Designing a minibinder for a DNA repair methyltransferase

The target is methylated-DNA-[protein]-cysteine S-methyltransferase from Thiohalomonas denitrificans.

Target sequence: MSAISFDAVISTPLPGSWRVGFGLQAGRLSTLDFLPPRTPLVASGRPEVQRIAELLTDYFQDPHTTLRRIPLAPARTPFQARVRELMSAIPVGQTRSYGELAGQLRTASRAVAGACRANPVALVVPCHRVVSVSGPGGFMGAVDGPPLELKAWLLKHESV

Starting binder sequence: NLESSPSLRRLVRRAYQALAEAIANSSSEEEAFARAKQGYEEIAASGEYSKEELEAGLFAMEALFEMVDMGESGTPAERAADLRRIWRELQ

A model of the two together, with the target as the first chain:
């Protein structure tokens, strides 16, 4: 377990039995990470945490479950806020390239990739929907292995 | 257009220099960004740039910051060197 504590950790149908942990700040979702299968489950008695856990569970059953209703903690910078807006605008079942988003922001693809990597609220802010022109790109700071399997699963899940 | 103006290009170069210095002298991402922003505010206080230029320059500095991997490895000097390499590639 990292130094970051989660308000909840839930089971998922992700490959390798990976889990999702998330945390709130001032009632707004501030972190969401994919966690190894041995990460202890964490339940919460807080209604706002339970509601988010339910929405996430619903998403894993039906990819069209809207996660946009979940209030988010503010992005750290205006640049990150703009990248977040563009990622959140990508519909379920679609992808955009880093270059496409970079063009919309009039910035470099590497800057967009950096902001996607730094996205503290995975899934809800759909960084998995941003791909490289030649392939899936990175996910969770990795370009191969289990993180990329999670990205592929999410994209397949959303393609129904 | 604003993004091709010589004035904005000079501002972005100055922002890059402030960021490189901040990264070289900081042990954490939070410290580096705070120092870079402070340096940028000093540039803004000069009165040389319009509000629109300052907003664009700050956005550019933030974009450059996202290109540097502050979280996984390297000394401050190595991360500053990475930023300098990135900057050369963008020229």
């Amino acid at each position: 377990m990292s130094a970051i504590s989660f308000d909840a950790v839930i089971s998922t149908p992700l490959p390798g039995s990976w889990r999702v942990g998330f945390g709130l700040q001032a009632g707004r979702l501030s972190t969401l990470d994919f966690l190894p299968p041995r990460t202890p489950l964490v339940a919460s008695g807080r209604p706002e945490v339970q509601r988010i856990a339910e929405l996430l569970t619903d998403y894993f059953q039906d990819p069209h479950t809207t996660l946009r209703r979940i209030p988010l903690a503010p992005a750290r910078t205006p640049f990150q806020a703009r990248v977040r807006e563009l990622m959140s605008a990508i519909p379920v079942g679609q992808t955009r390239s880093y270059g496409e988003l970079a063009g919309q922001l009039r910035t470099a693809s590497r800057a967009v990739a950096g902001a996607c990597r730094a996205n503290p609220v995975a899934l809800v802010v759909p960084c998995h929907r941003v791909v490289s022109v030649s392939g899936p790109g990175g996910f969770m700071g990795a370009v191969d292995g289990p993180p990329l399997e999670l990205k592929a699963w999410l994209l397949k899940h959303e393609s129904v | 257009n604003l993004e091709s103006s010589p004035s904005l290009r000079r501002l972005v170069r100055r922002a890059y220099q402030a960021l490189a210095e901040a990264i070289a002298n900081s042990s954490s991402e939070e410290e580096a960004f705070a120092r870079a922003k402070q340096g940028y505010e000093e540039i803004a206080a000069s009165g040389e740039y319009s509000k629109e230029e300052l907003e664009a320059g700050l956005f550019a500095m933030e974009a450059l910051f996202e290109m540097v991997d502050m979280g996984e490895s390297g000394t401050p000097a190595e991360r500053a060197a990475d930023l300098r390499r990135i900057w050369r590639e963008l020229q």

All structures and binding outcomes here are computational predictions, and none has been measured.

Problem: What happens when the binder's Asp69, in a loop, is swapped to Glu?

Solution: The modelled interaction is essentially unchanged. Asp69 forms a salt bridge with the target's Arg117, while the longer Glu simply rests against that arginine. The bridge appears to matter little, and the starting design remains the parent sequence.

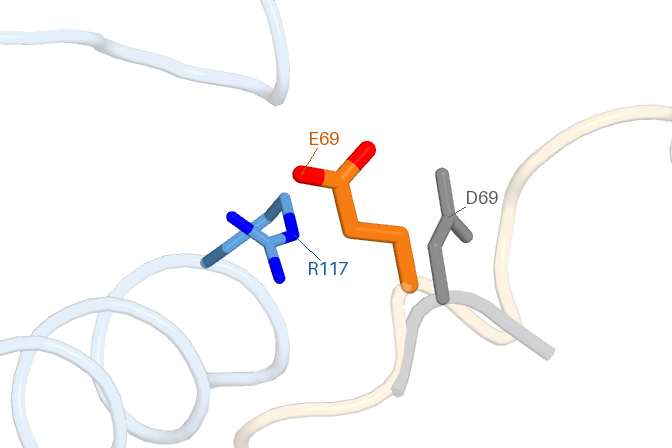
Asp69 to Glu beside the target's Arg117, with the old side chain gray, the new one orange and target residues blue. The close-ups each come from a single predicted structure, whose polar contacts are dashed; some don't hold up in repeat predictions, and the text doesn't count them.

Problem: How does a candidate fare with binder swaps Glu29 to Met in helix 2, Phe59 to Tyr and Glu62 to Arg in helix 3, and Glu89 to Asp in helix 4?

Solution: The modelled interaction gets weaker, and the candidate is dropped. In the parent, Glu29 pairs with the target's Arg76, Phe59 and Glu62 lie against its Phe79, and Glu89 grazes its Arg110. The candidate cannot be placed reliably, so its contacts are unknown. Trading negative charge for positive near an arginine-rich surface may hurt, but no swap is isolated.

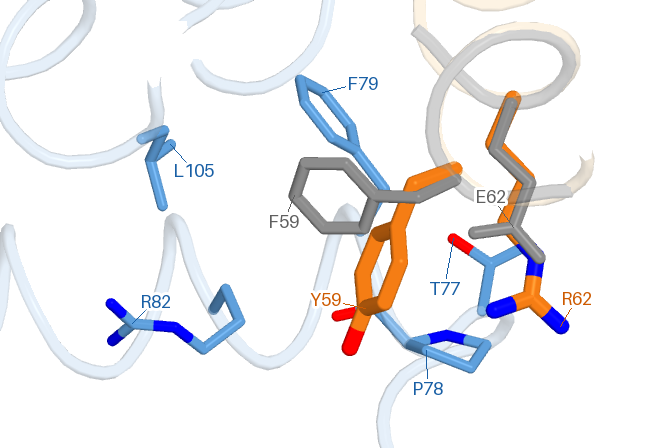
Phe59 to Tyr and Glu62 to Arg, overlaid on the parent's pose near target residues Thr77, Pro78, Phe79, Arg82 and Leu105.

Problem: What does the binder's loop swap Asp69 to Asn do?

Solution: It leaves the modelled interaction about level, so the parent sequence stays. Asn is similar in size to Asp but uncharged, and the salt bridge with the target's Arg117 fades to a faint touch. This again suggests that the bridge contributes little.

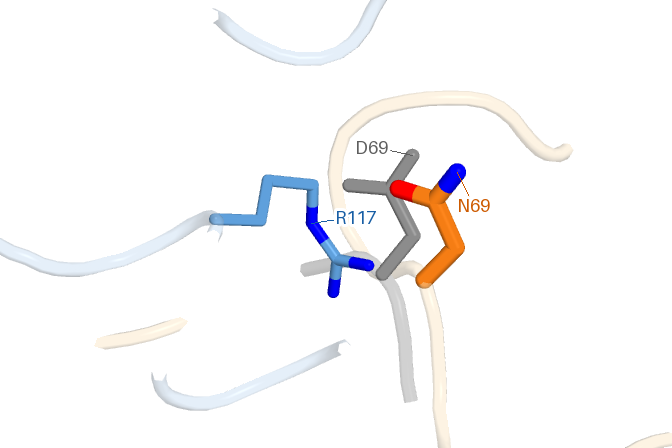
Asp69 to Asn, with the target's Arg117.

Problem: Suppose the binder takes Phe59 to Ile, Glu62 to Ile and Ala63 to Leu in helix 3, plus Asp69 to Tyr in the loop. What follows?

Solution: A weaker modelled interaction follows, with no dependable pose, and the swaps are discarded. Binder residues 59, 62 and 63 all meet the target's Phe79 in the parent, while Asp69 pairs with its Arg117. Branched side chains may fit poorly around the Phe79 ring despite being hydrophobic, though the cause could lie with any of the swaps.

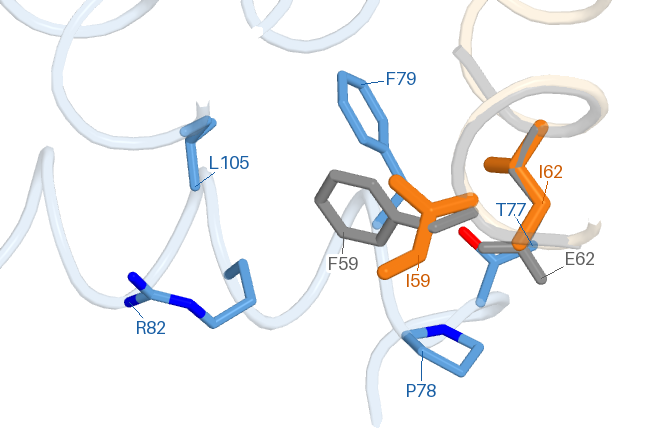
Phe59 to Ile and Glu62 to Ile, superimposed on the parent's pose by target residues Thr77, Pro78, Phe79, Arg82 and Leu105.

Problem: What is the effect of Phe59 to Tyr alone, in the binder's helix 3?

Solution: The modelled interaction holds steady, and the parent sequence is retained. Like Phe, Tyr packs against the target's Phe79 and Arg82, and it adds a hydrogen bond to the backbone of target Leu105. The binder's Glu29 also settles against the target's Arg76. The ring seems to do the useful work, since the added contacts bring no clear gain.

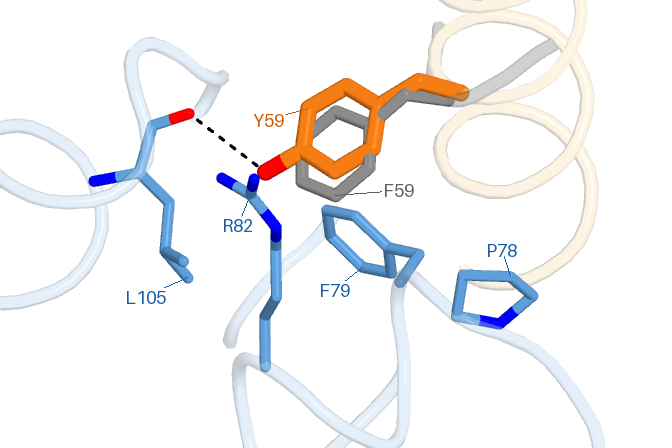
Phe59 to Tyr among target residues Pro78, Phe79, Arg82 and Leu105.

Problem: And what of Phe59 to Val at the same binder position?

Solution: Here the modelled interaction gets weaker, so Phe stays. No trustworthy pose emerges, but Val is probably too short to cover the target's Phe79 and Arg82 as a ring does. A need for an aromatic side chain would also fit the tolerance of Tyr.

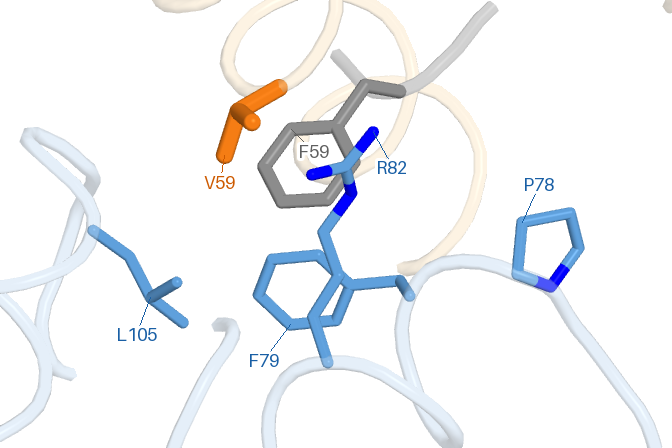
Phe59 to Val, with target residues Pro78, Phe79, Arg82 and Leu105.

Problem: How does the binder respond to Glu3 to His in its opening loop, with Phe59 to Leu, Glu62 to Lys and Ala63 to Ser in helix 3?

Solution: Its modelled interaction gets weaker, and the parent sequence stands. The swaps remove the charge that pairs Glu3 with the target's Arg106 and alter three side chains around the target's Phe79. Losing the ring at 59 is one plausible cause, but the candidate's placement is uncertain and the effects cannot be separated.

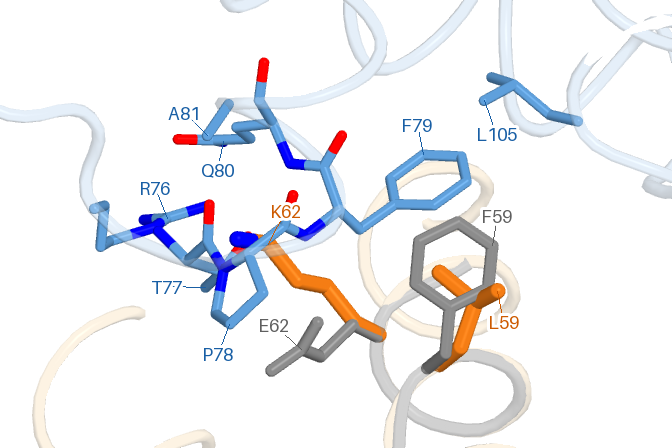
Phe59 to Leu and Glu62 to Lys, laid onto the parent's pose near target residues Arg76 through Ala81 and Leu105.

Problem: What comes of binder swaps Asn1 to Tyr and Glu3 to Lys in the opening loop, plus Glu66 to Ala and Met67 to Tyr in helix 3?

Solution: The modelled interaction weakens, and none is kept. In the parent, Asn1 brushes the target's Arg106, Glu3 pairs with it, and Met67 lies on target Arg110 and Ala111. Glu66 pairs with target Arg76 and touches Phe79, Gln80, Gly114 and Ala115. Lys3 might repel Arg106 and Ala66 might leave a gap, but without a reliable pose these are guesses.

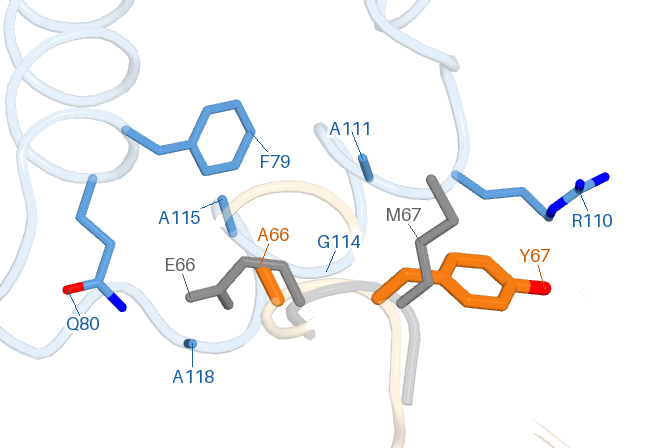
Glu66 to Ala and Met67 to Tyr, with target residues Phe79, Gln80, Arg110, Ala111, Gly114, Ala115 and Ala118.

Problem: Take Glu3 to Gly in the binder's opening loop, and Phe59 to Asp, Ala63 to Ile and Glu66 to Phe in helix 3. How does this candidate compare?

Solution: It has a weaker modelled interaction and is set aside. The swaps remove the acids that pair with the target's Arg106 and Arg76, and put charge and extra bulk beside its Phe79. The pose is unresolved, and with Phe59 also gone, the result says little about a ring at 66.

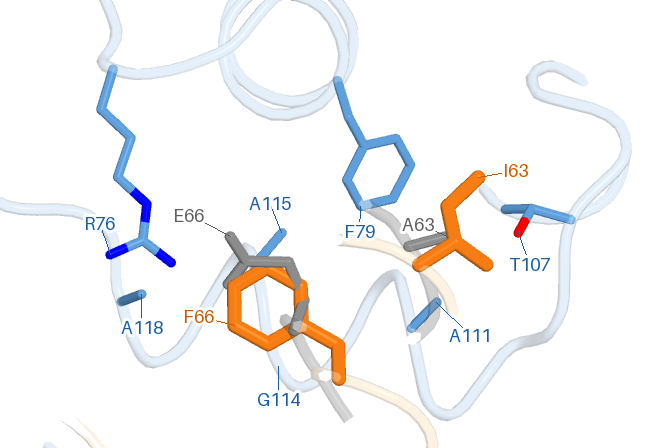
Glu66 to Phe and Ala63 to Ile near target residues Arg76, Phe79, Thr107, Ala111, Gly114, Ala115 and Ala118.

Problem: What does Glu62 to His do in the binder's helix 3?

Solution: The modelled interaction gets much stronger, and this candidate becomes the parent sequence. Glu62 touches the target's Thr77, Pro78 and Phe79 and hydrogen-bonds to the Phe79 backbone, whereas His packs only against Thr77. Elsewhere, the binder's Glu30 gains a salt bridge with target Arg76, and its Glu66 a hydrogen bond to the backbone of target Ala115. His may avoid the cost of burying a charge and let the helices settle differently, although its own contacts do not explain the gain.

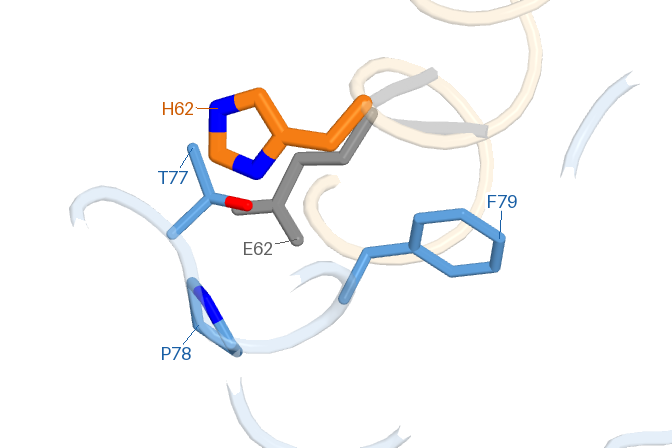
Glu62 to His beside target residues Thr77, Pro78 and Phe79.

Problem: How does the binder do with Glu29 to Gln and Lys37 to Glu in helix 2, Glu66 to Tyr in helix 3, and Leu90 to Glu in helix 4?

Solution: The modelled interaction gets stronger, and all four swaps pass into the parent sequence. Tyr66 keeps Glu's contacts with target Phe79, Gln80, Ala111, Gly114 and Ala115, reaches Ala118, and hydrogen-bonds to Thr77 instead of Gln80 and Ala115. Binder positions 29, 37 and 90 have no consistent contact beforehand. Now Glu37 pairs with the target's Arg76, while Gln29 and Glu90 skim its Ala118 and Ala108 respectively. A broad ring over small residues and a new charge pair both look helpful, but neither can be credited alone.

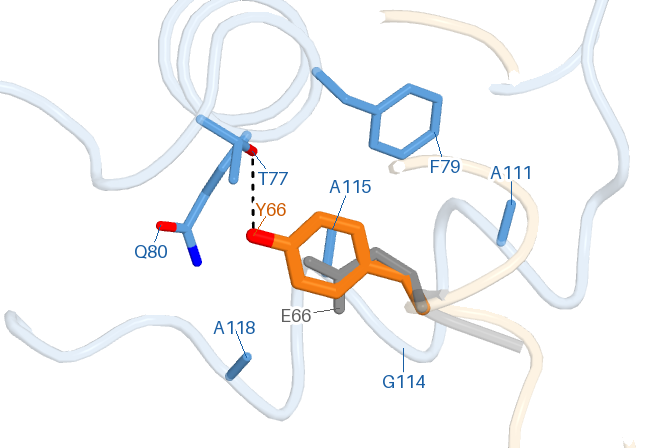
Glu66 to Tyr among target residues Thr77, Phe79, Gln80, Ala111, Gly114, Ala115 and Ala118.

Problem: What results from binder swaps Glu37 to Thr in helix 2, Leu58 to Met and Tyr66 to Met in helix 3, and Ile86 to Tyr in helix 4?

Solution: The modelled interaction becomes much weaker, and the parent sequence is kept. Thr37 loses the bridge to the target's Arg76, and Met66 gives up target Thr77 and Ala118. Met58 loses a light touch on target Pro78, while Tyr86 only grazes target Ala108 and Arg110, where Ile packs against Arg110. Several losses may add up.

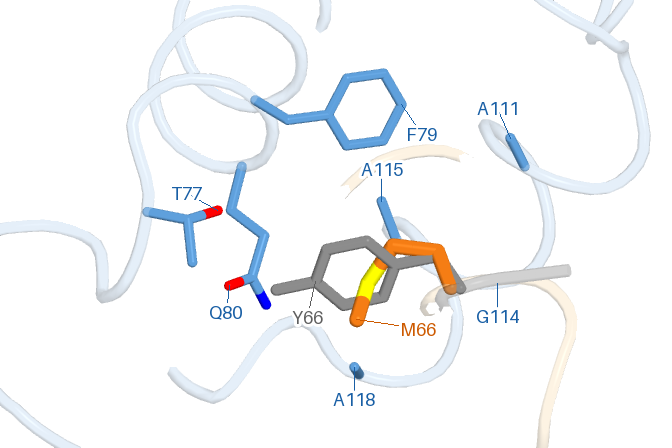
Tyr66 to Met, with target residues Thr77, Phe79, Gln80, Ala111, Gly114, Ala115 and Ala118.

Problem: What happens with Phe33 to Leu in the binder's helix 2?

Solution: A stronger modelled interaction makes this the new parent sequence. Both side chains lie against the target's Arg76 and Thr77, and the binder's His62 now also reaches target Phe79. The smaller Leu perhaps preserves hydrophobic packing while letting its neighbours sit closer.

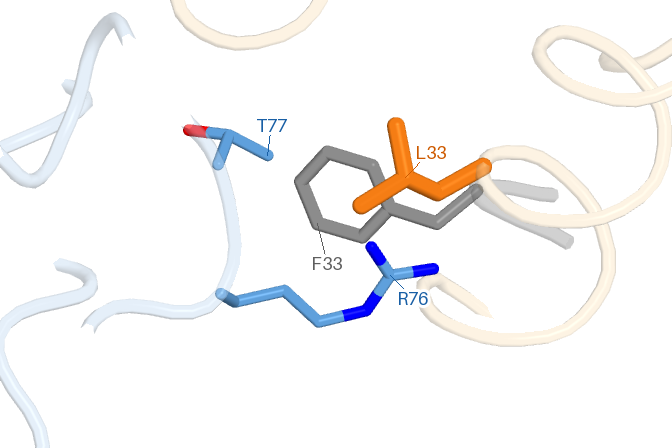
Phe33 to Leu beside the target's Arg76 and Thr77.

Problem: How does Tyr66 to Lys in helix 3 affect the binder?

Solution: The modelled interaction gets far weaker, with no credible pose, so Tyr stays. Tyr spans the target from Thr77 and Phe79 across to Ala118. Lys lacks that flat surface and hydroxyl, and its positive charge may suit this arginine-flanked patch poorly, given that Glu is accommodated there.

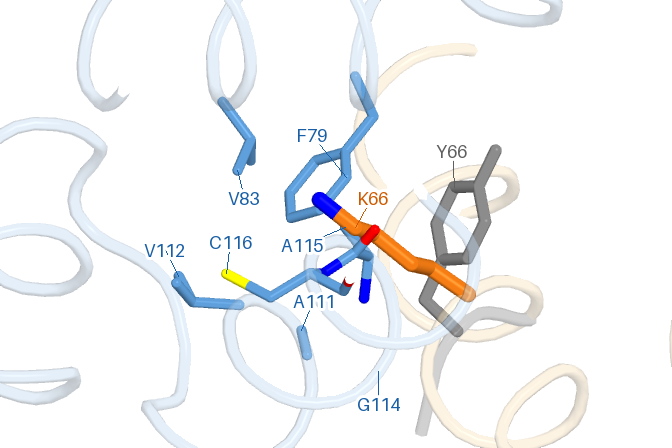
Tyr66 to Lys, overlaid on the parent's pose near target residues Phe79, Val83, Ala111, Val112, Gly114, Ala115 and Cys116.

Problem: What does Leu33 to Glu do in the binder's helix 2?

Solution: It makes the modelled interaction much weaker, and Leu is retained. Glu33 forms a salt bridge with the target's Arg76 but loses Leu's packing on Arg76 and Thr77. The binder's Glu30 and Glu37 both lose their bridges to that arginine, and its His62 leaves target Phe79. A third acid probably competes for one partner while removing useful hydrophobic contact.

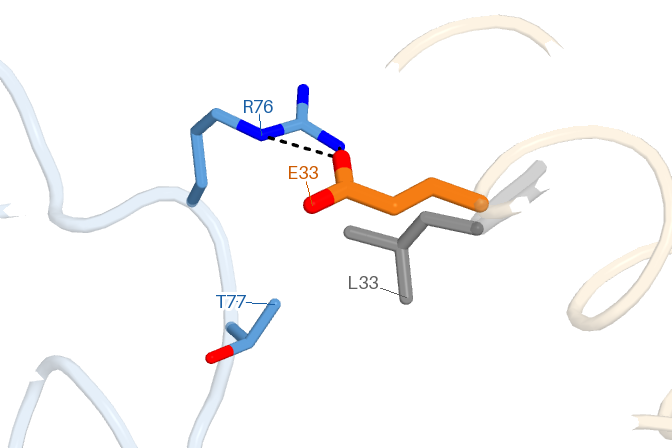
Leu33 to Glu, with the target's Arg76 and Thr77.

The best design overall carries Glu29 to Gln, Phe33 to Leu, Lys37 to Glu, Glu62 to His, Glu66 to Tyr and Leu90 to Glu. Its modelled interaction is much stronger than the starting design's, and its interface is predicted with confidence.

Final binder sequence: NLESSPSLRRLVRRAYQALAEAIANSSSQEEALARAEQGYEEIAASGEYSKEELEAGLFAMHALFYMVDMGESGTPAERAADLRRIWREEQ

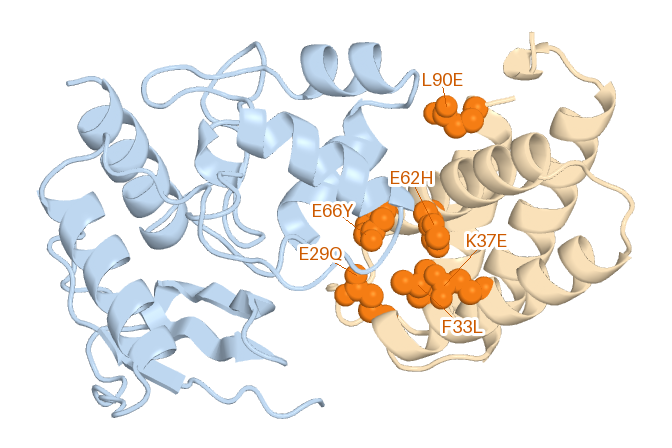
The final complex, with the target pale blue, the binder pale orange and the side chains that differ from the start as orange spheres.

For this target, the predictions favor a binder whose helix 3 surrounds the target's Phe79, with an aromatic ring at 59, His at 62 and Tyr at 66 reaching across to the target's small Ala111, Gly114, Ala115 and Ala118. On helix 2, they favor Leu at 33 between acids at 30 and 37, all meeting the target's Arg76. The binder's Ala63, Met67 and Glu3 also keep their contacts, with target Phe79, Arg110 and Arg106 respectively, though none is tested alone. Charge at binder position 69 seems dispensable. The choices predicted to weaken binding, and so to avoid, are a small side chain such as Val at 59, Lys at 66 and an additional acid at 33.